# Fitting a nanobody to a carrier domain

A methionine on one helix of the target, a carrier domain-containing protein from Actinomycetes, sits among the framework and CDR residues of the starting nanobody. All structures and binding outcomes described here are computed, not measured in a laboratory.

Target sequence: MTDTPSERPGADQIAAGVTAFLHERVKVTPDPEQDLFAAGLVSSMFAMELVVHLEREHDIVIAGPDLVLDNFRSVRRMTDLVLRLREEPVASGA

Starting nanobody: AVQLQASGGGFVQPGGSLRLSCAASGFTFSNYEMGWFRQAPGKEREFVSYISVSGDSTYYEDSVKGRFTISRDNSKNTVYLQMNSLRAEDTATYYCAADAIVYYGGEEVLNAYWGQGTQVTVSS

The two are predicted to dock like this:
Amino acid sequence: MTDTPSERPGADQIAAGVTAFLHERVKVTPDPEQDLFAAGLVSSMFAMELVVHLEREHDIVIAGPDLVLDNFRSVRRMTDLVLRLREEPVASGA
Amino acid sequence: AVQLQASGGGFVQPGGSLRLSCAASGFTFSNYEMGWFRQAPGKEREFVSYISVSGDSTYYEDSVKGRFTISRDNSKNTVYLQMNSLRAEDTATYYCAADAIVYYGGEEVLNAYWGQGTQVTVSS
């Protein structure tokens, strides 16, 4: 049995996870580029639920400048956000 | 300063009830969607419920549907969570949250606030 630790998920895996979350929580299965807010599919408080989910799932911090609705507007946008934030070191104080 | 002060937690037997309150100050409460999240020891924070600005729309996590009821009183700047038929798995710290989309710097921004938690313990 190989004890190979699982590597960080790639873009396709992140996108699949976000899509699964949307399906479970609000019963939608959007195309990766579909605008979730323009279609009225999700509410603004659901965006906060998404923030909590993404921070937990990917061990990232989504704060201040990243709390922009466009970052959560589609599966693809959220995937790009996760990919970017997991490469950045978490800033300590100051 | 923005404050979200949650209260009403406590110890209760399985099958019992509690009513949580979250009093808000420092922002225009009636413009914000309000919600409850919870976190049990050793577990991830999870969504419980939210309520629209007008109070006309509510949403619940599946395991609490039919047992929990969210409500708001805009005249008192307070959101409530009535928890009935409590179970051991409902044991957690419960947090209230507020969110609105605001226009800032040419962009739509999530303007979210989190409150302090209140402990709910359900044990026989």

Numbering runs sequentially along each chain, without an antibody scheme, making that methionine target M45. Residues belong to the nanobody unless marked as the target's. Each variant is made from, and compared with, the working design, meaning the best so far.

## Around the methionine and along CDR3

Q: In CDR1, E33 hydrogen-bonds to target S44 and the backbone of target M45, which A97 in CDR3 grazes. What does E33Y/A97L do?

A: Predicted binding is reduced, and the complex cannot be modelled reliably. Lost hydrogen bonds or added bulk could be responsible.

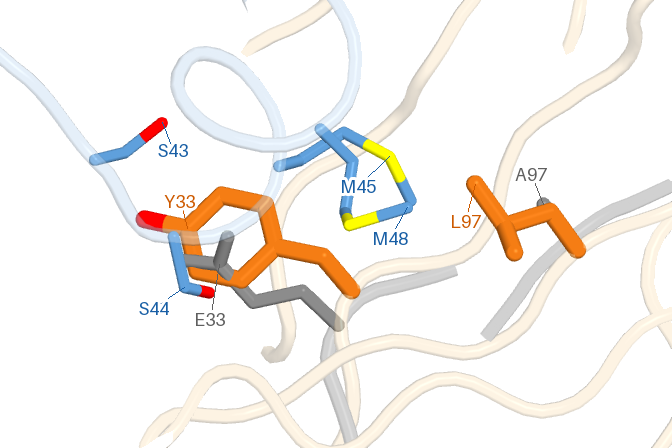
E33Y/A97L is shown with old side chains in gray, new ones in orange, and target S43, S44, M45 and M48 in blue. Throughout, dashed lines are the polar contacts of just the one model drawn; the text counts only contacts that most of the models share.

Q: E108 in CDR3 forms a salt bridge with target R73 and pairs backbones with target L69. How does E108Q fare?

A: It is predicted to be tolerated, with no gain, so E108 stays. Glutamine loses the salt bridge but keeps its contacts with target L69, suggesting that the charge contributes little.

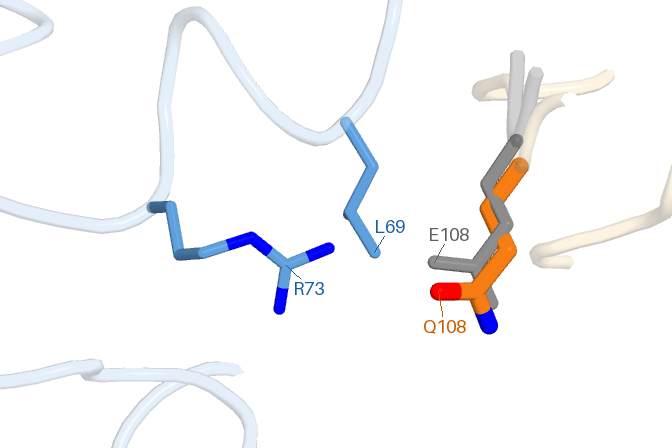
E108Q appears beside target L69 and R73.

Q: V102 in CDR3 has no consistent target contact. What follows from V102I?

A: Predicted binding is essentially unchanged, and the working design stands. Isoleucine finds no steady partner either.

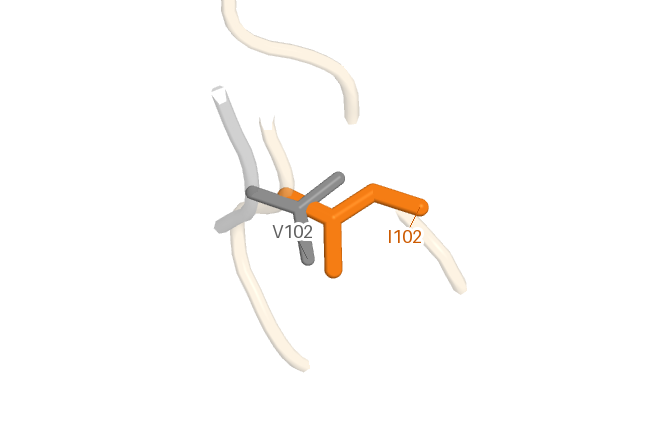
V102I is shown with no target residue near enough to draw.

## CDR2 and its neighbours at the interface

Q: Y59 in CDR2 rests against target R25. In CDR3, V109 skims target L67, V68 and L69, while L110 contacts target A47 and F72 and pairs backbones with target L67. What about Y59E/V109I/L110F?

A: The variant ranks far lower and has no dependable placement. Phenylalanine may fit poorly in leucine's space, or the tyrosine may be missed; these effects cannot be separated.

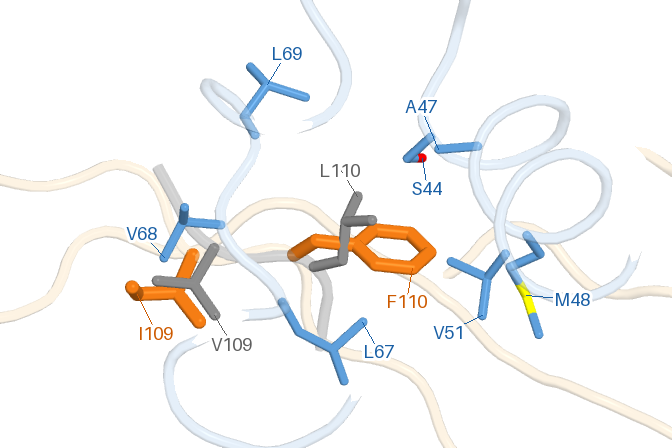
V109I/L110F is drawn with target residues including A47, L67, V68 and L69.

Q: E33 and CDR2's Y50 both touch target M45 and hydrogen-bond to target S44 and S43, respectively. How does E33V/Y50S compare?

A: Predicted binding is weaker, and the arrangement is uncertain. Valine's side chain cannot hydrogen-bond, and serine probably falls short of tyrosine's partners.

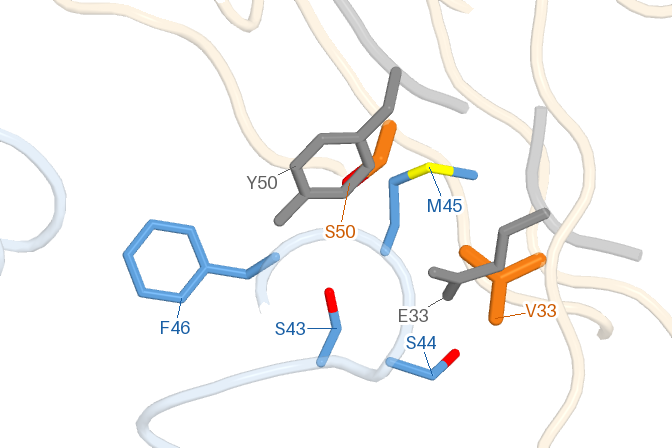
E33V/Y50S appears with target S43, S44, M45 and F46.

Q: Y50 bonds to target S43, while E108 and L110 pair backbones with target L69 and L67. What comes of Y50W/E108D/L110R?

A: This is expected to be a much weaker binder, and no reliable complex emerges. Possible causes include losing tyrosine's hydroxyl and putting a charge where leucine meets a nonpolar surface.

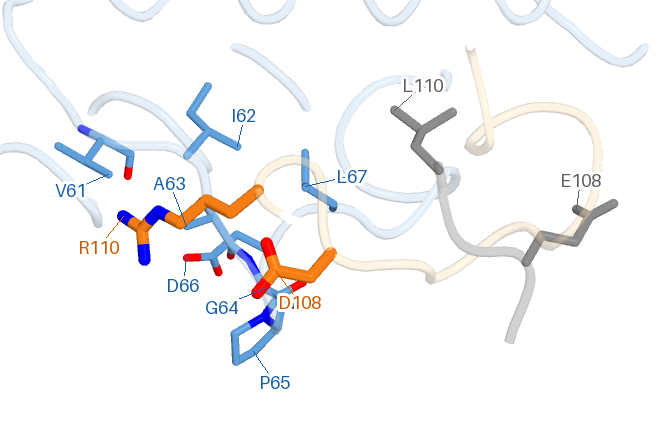
E108D/L110R, overlaid on the earlier design's pose, is shown with target V61 through L67.

## CDR1 beside the methionine

Q: G35 in CDR1 only brushes target M45. What happens when G35A adds a methyl group?

A: Predicted binding is sharply reduced, leaving no trustworthy model of the complex. This lone replacement suggests that glycine leaves room for the methionine, or allows a backbone shape that alanine disfavors.

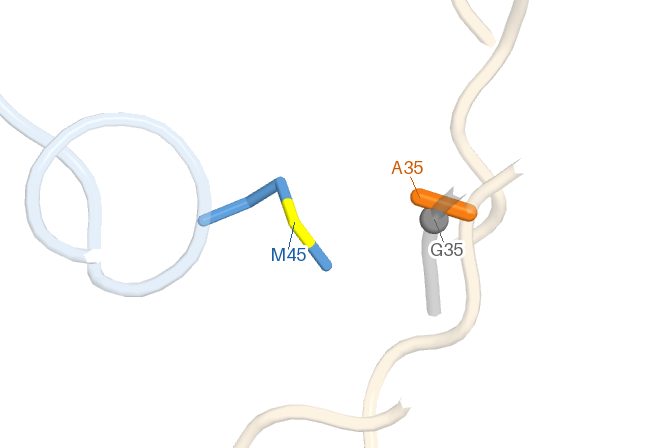
G35A is drawn beside target M45.

Q: E33 bonds to target S44 and M45, and G35 lies at the edge of that methionine. Where does E33L/G35W rank?

A: It ranks far lower, with its contacts unresolved. Tryptophan plausibly crowds a spot unsuited even to alanine, while leucine gives up glutamate's polar group.

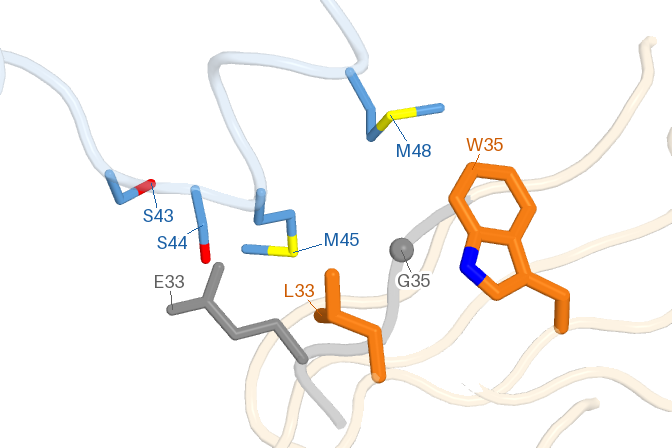
E33L/G35W appears with target S43, S44, M45 and M48.

## The base of CDR3

Q: S52 in CDR2 lacks a steady target contact, and A112 in CDR3 leans on target M48. What does S52T/A112P do?

A: Predicted binding is improved, and this becomes the working design. P112 touches target M48 and L67, I101 gains target F37, and L110 gains target S44. T52 has no steady partner. Proline may brace the loop while adding nonpolar contact, although neither replacement is tested alone.

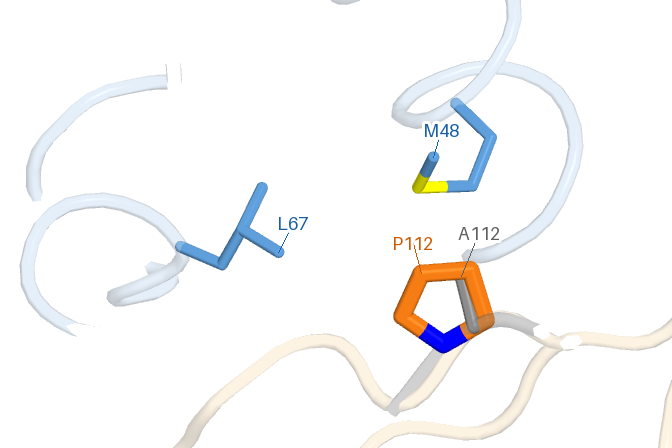
A112P is shown with target M48 and L67.

Q: P112 now lies against target M48 and L67. How does P112Y fare?

A: It is predicted to be damaging, so proline stays. Tyrosine keeps those partners and A97 gains target M48, but E33 loses a hydrogen bond to target S43, and D99 loses its hold on target S44. The larger, more flexible residue may shift the nanobody away from these serines.

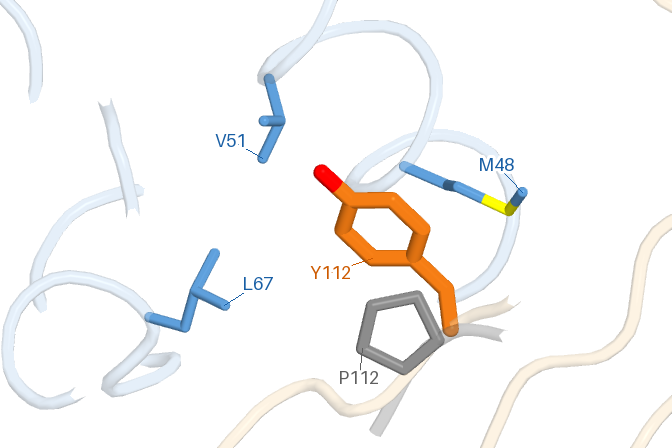
P112Y appears beside target M48, V51 and L67.

Q: D99 in CDR3 touches target S44 and M48, with a backbone hydrogen bond to that serine. What is the effect of D99A?

A: The variant ranks higher and becomes the working design. Alanine keeps these interactions and adds target M45, although V109 loses target V68 and L110 loses target F72. A small nonpolar group probably suits the neighbouring methionines better than a charge.

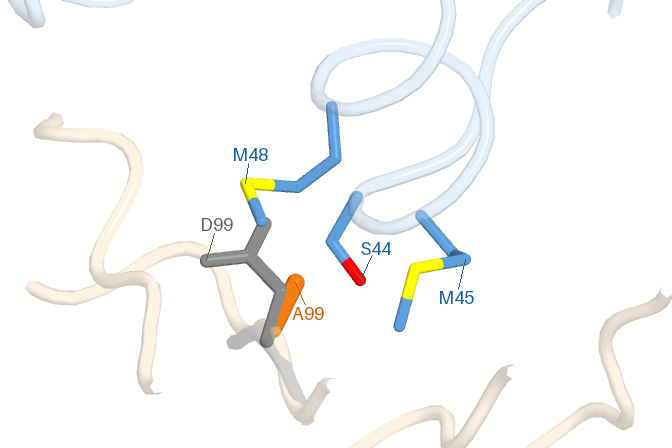
D99A is drawn with target S44, M45 and M48.

Q: E33 hydrogen-bonds to target S43, S44 and M45. G35 grazes target M45, and CDR3's A98 grazes target M45 and M48. What about E33T/G35Y/A98L?

A: Predicted binding is much weaker, and the nanobody has no clear placement. Shortening residue 33 may break its hydrogen bonds, while the larger residues may crowd their surroundings.

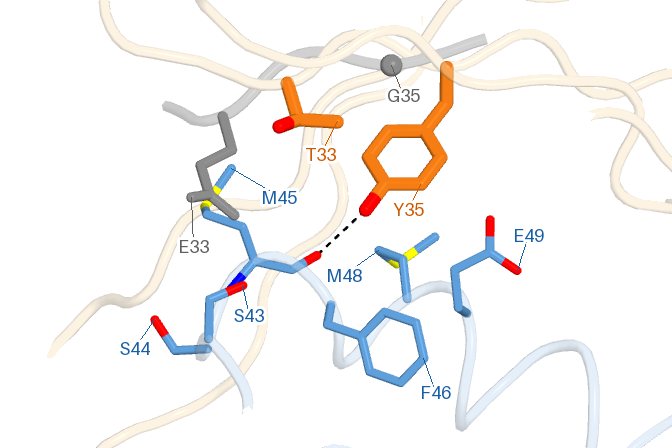
E33T/G35Y appears with target residues including S43, S44 and M45.

## The outer loops and the CDR3 contact face

Q: V53 in CDR2 and V102 and Y104 in CDR3 make no lasting target contacts. How does V53T/V102I/Y104R compare?

A: It is expected to be a stronger binder and becomes the working design. The new residues also lack steady partners, so contacts do not explain the gain. V102I alone makes no evident difference in the starting design.

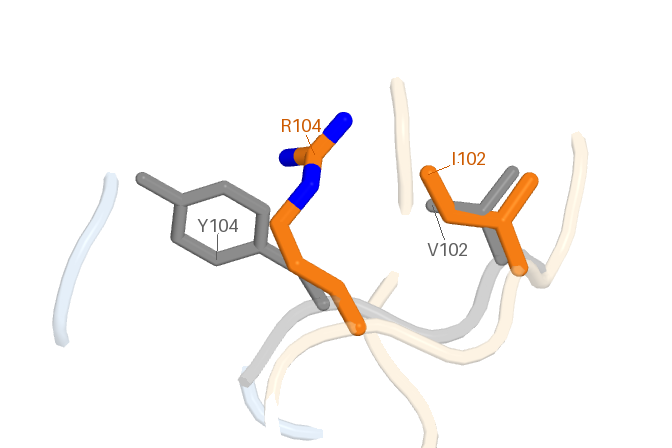
V102I/Y104R is shown with no target residue within drawing range.

Q: A98 lightly touches target M45. L110 nestles among target S44, A47, M48 and L67, pairing backbones with the last. What follows from A98F/L110H?

A: Predicted binding is greatly reduced. F98 still only grazes target M45. H110 keeps the backbone bond but now rests on target A47 and L69. Hydrogen bonds to target S44 are lost at E33 and A99, and F37 leaves target E49. Framework E46 gains a salt bridge with target R56, while E44 approaches the like-charged target D59. Polar histidine, bulky phenylalanine or both may shift the interface.

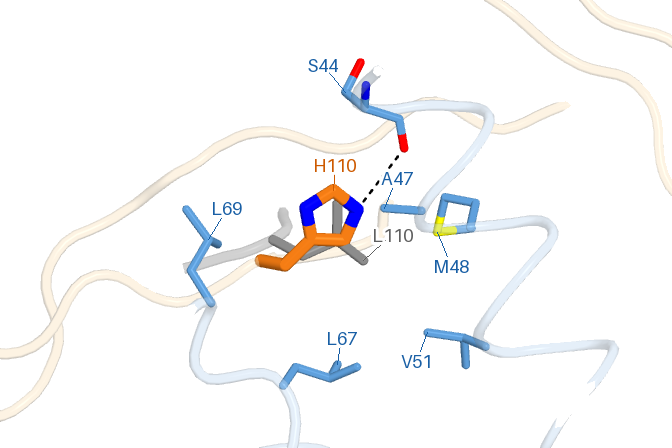
L110H is drawn with target S44, A47, M48, V51, L67 and L69.

Q: G35 and A98 skim target M45, and P112 meets target M48 and L67. Where does G35Y/A98I/P112Y rank?

A: It ranks far lower, without a reliable bound structure. This fits the separate results for G35A and P112Y, though the share due to A98I is unknown.

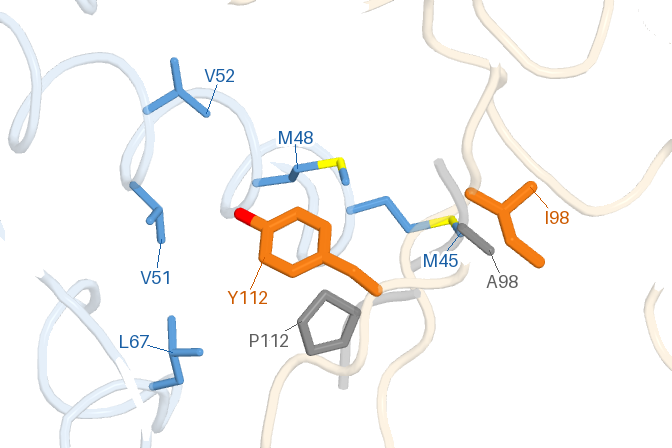
A98I/P112Y appears with target M45, M48, V51, V52 and L67.

Q: A99 touches target S44 and M45, with a backbone bond to the serine, while R104 has no steady partner. What does A99D/R104Y do?

A: Predicted binding is weaker, so the working design stands. D99 keeps its interactions with target S44 but trades target M45 for M48, and L110 regains target F72. A charge near the methionines may again be costly, though R104Y could contribute.

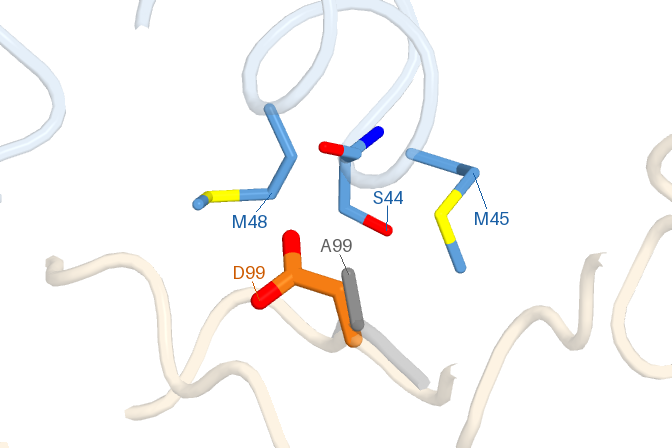
A99D is shown with target S44, M45 and M48.

## The whole interface

The best design carries S52T/V53T/D99A/V102I/Y104R/A112P. It ranks far higher than the start, and its interface is confidently predicted.

Final nanobody: AVQLQASGGGFVQPGGSLRLSCAASGFTFSNYEMGWFRQAPGKEREFVSYITTSGDSTYYEDSVKGRFTISRDNSKNTVYLQMNSLRAEDTATYYCAAAAIIYRGGEEVLNPYWGQGTQVTVSS

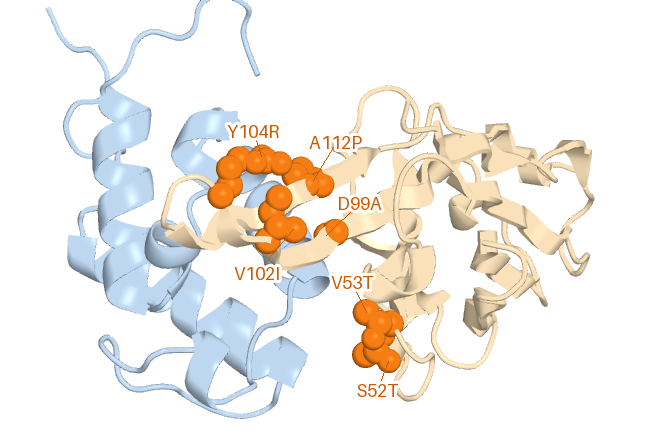
The final complex shows the target in pale blue, the nanobody in pale orange, and side chains changed from the start as orange spheres.

The predictions favor surrounding target M45 while leaving it room, with glycine at 35 and a small, uncharged alanine at 99. Beside it, polar E33 and Y50 supply hydrogen bonds to the target's serines. Framework aromatics F37, F47 and W114 cover the adjoining helical surface, including target M48, E49 and V52.

Along CDR3, the predictions favor nonpolar leucine at 110, compact proline at 112, and backbone pairing from 108 and 110 to target L69 and L67. The charge at 108 appears dispensable. The clearest things to avoid are a side chain at 35, aspartate at 99 and tyrosine at 112. Replacing E33, Y50 or L110, or enlarging A98, also looks unfavorable, although that evidence comes only from combined replacements.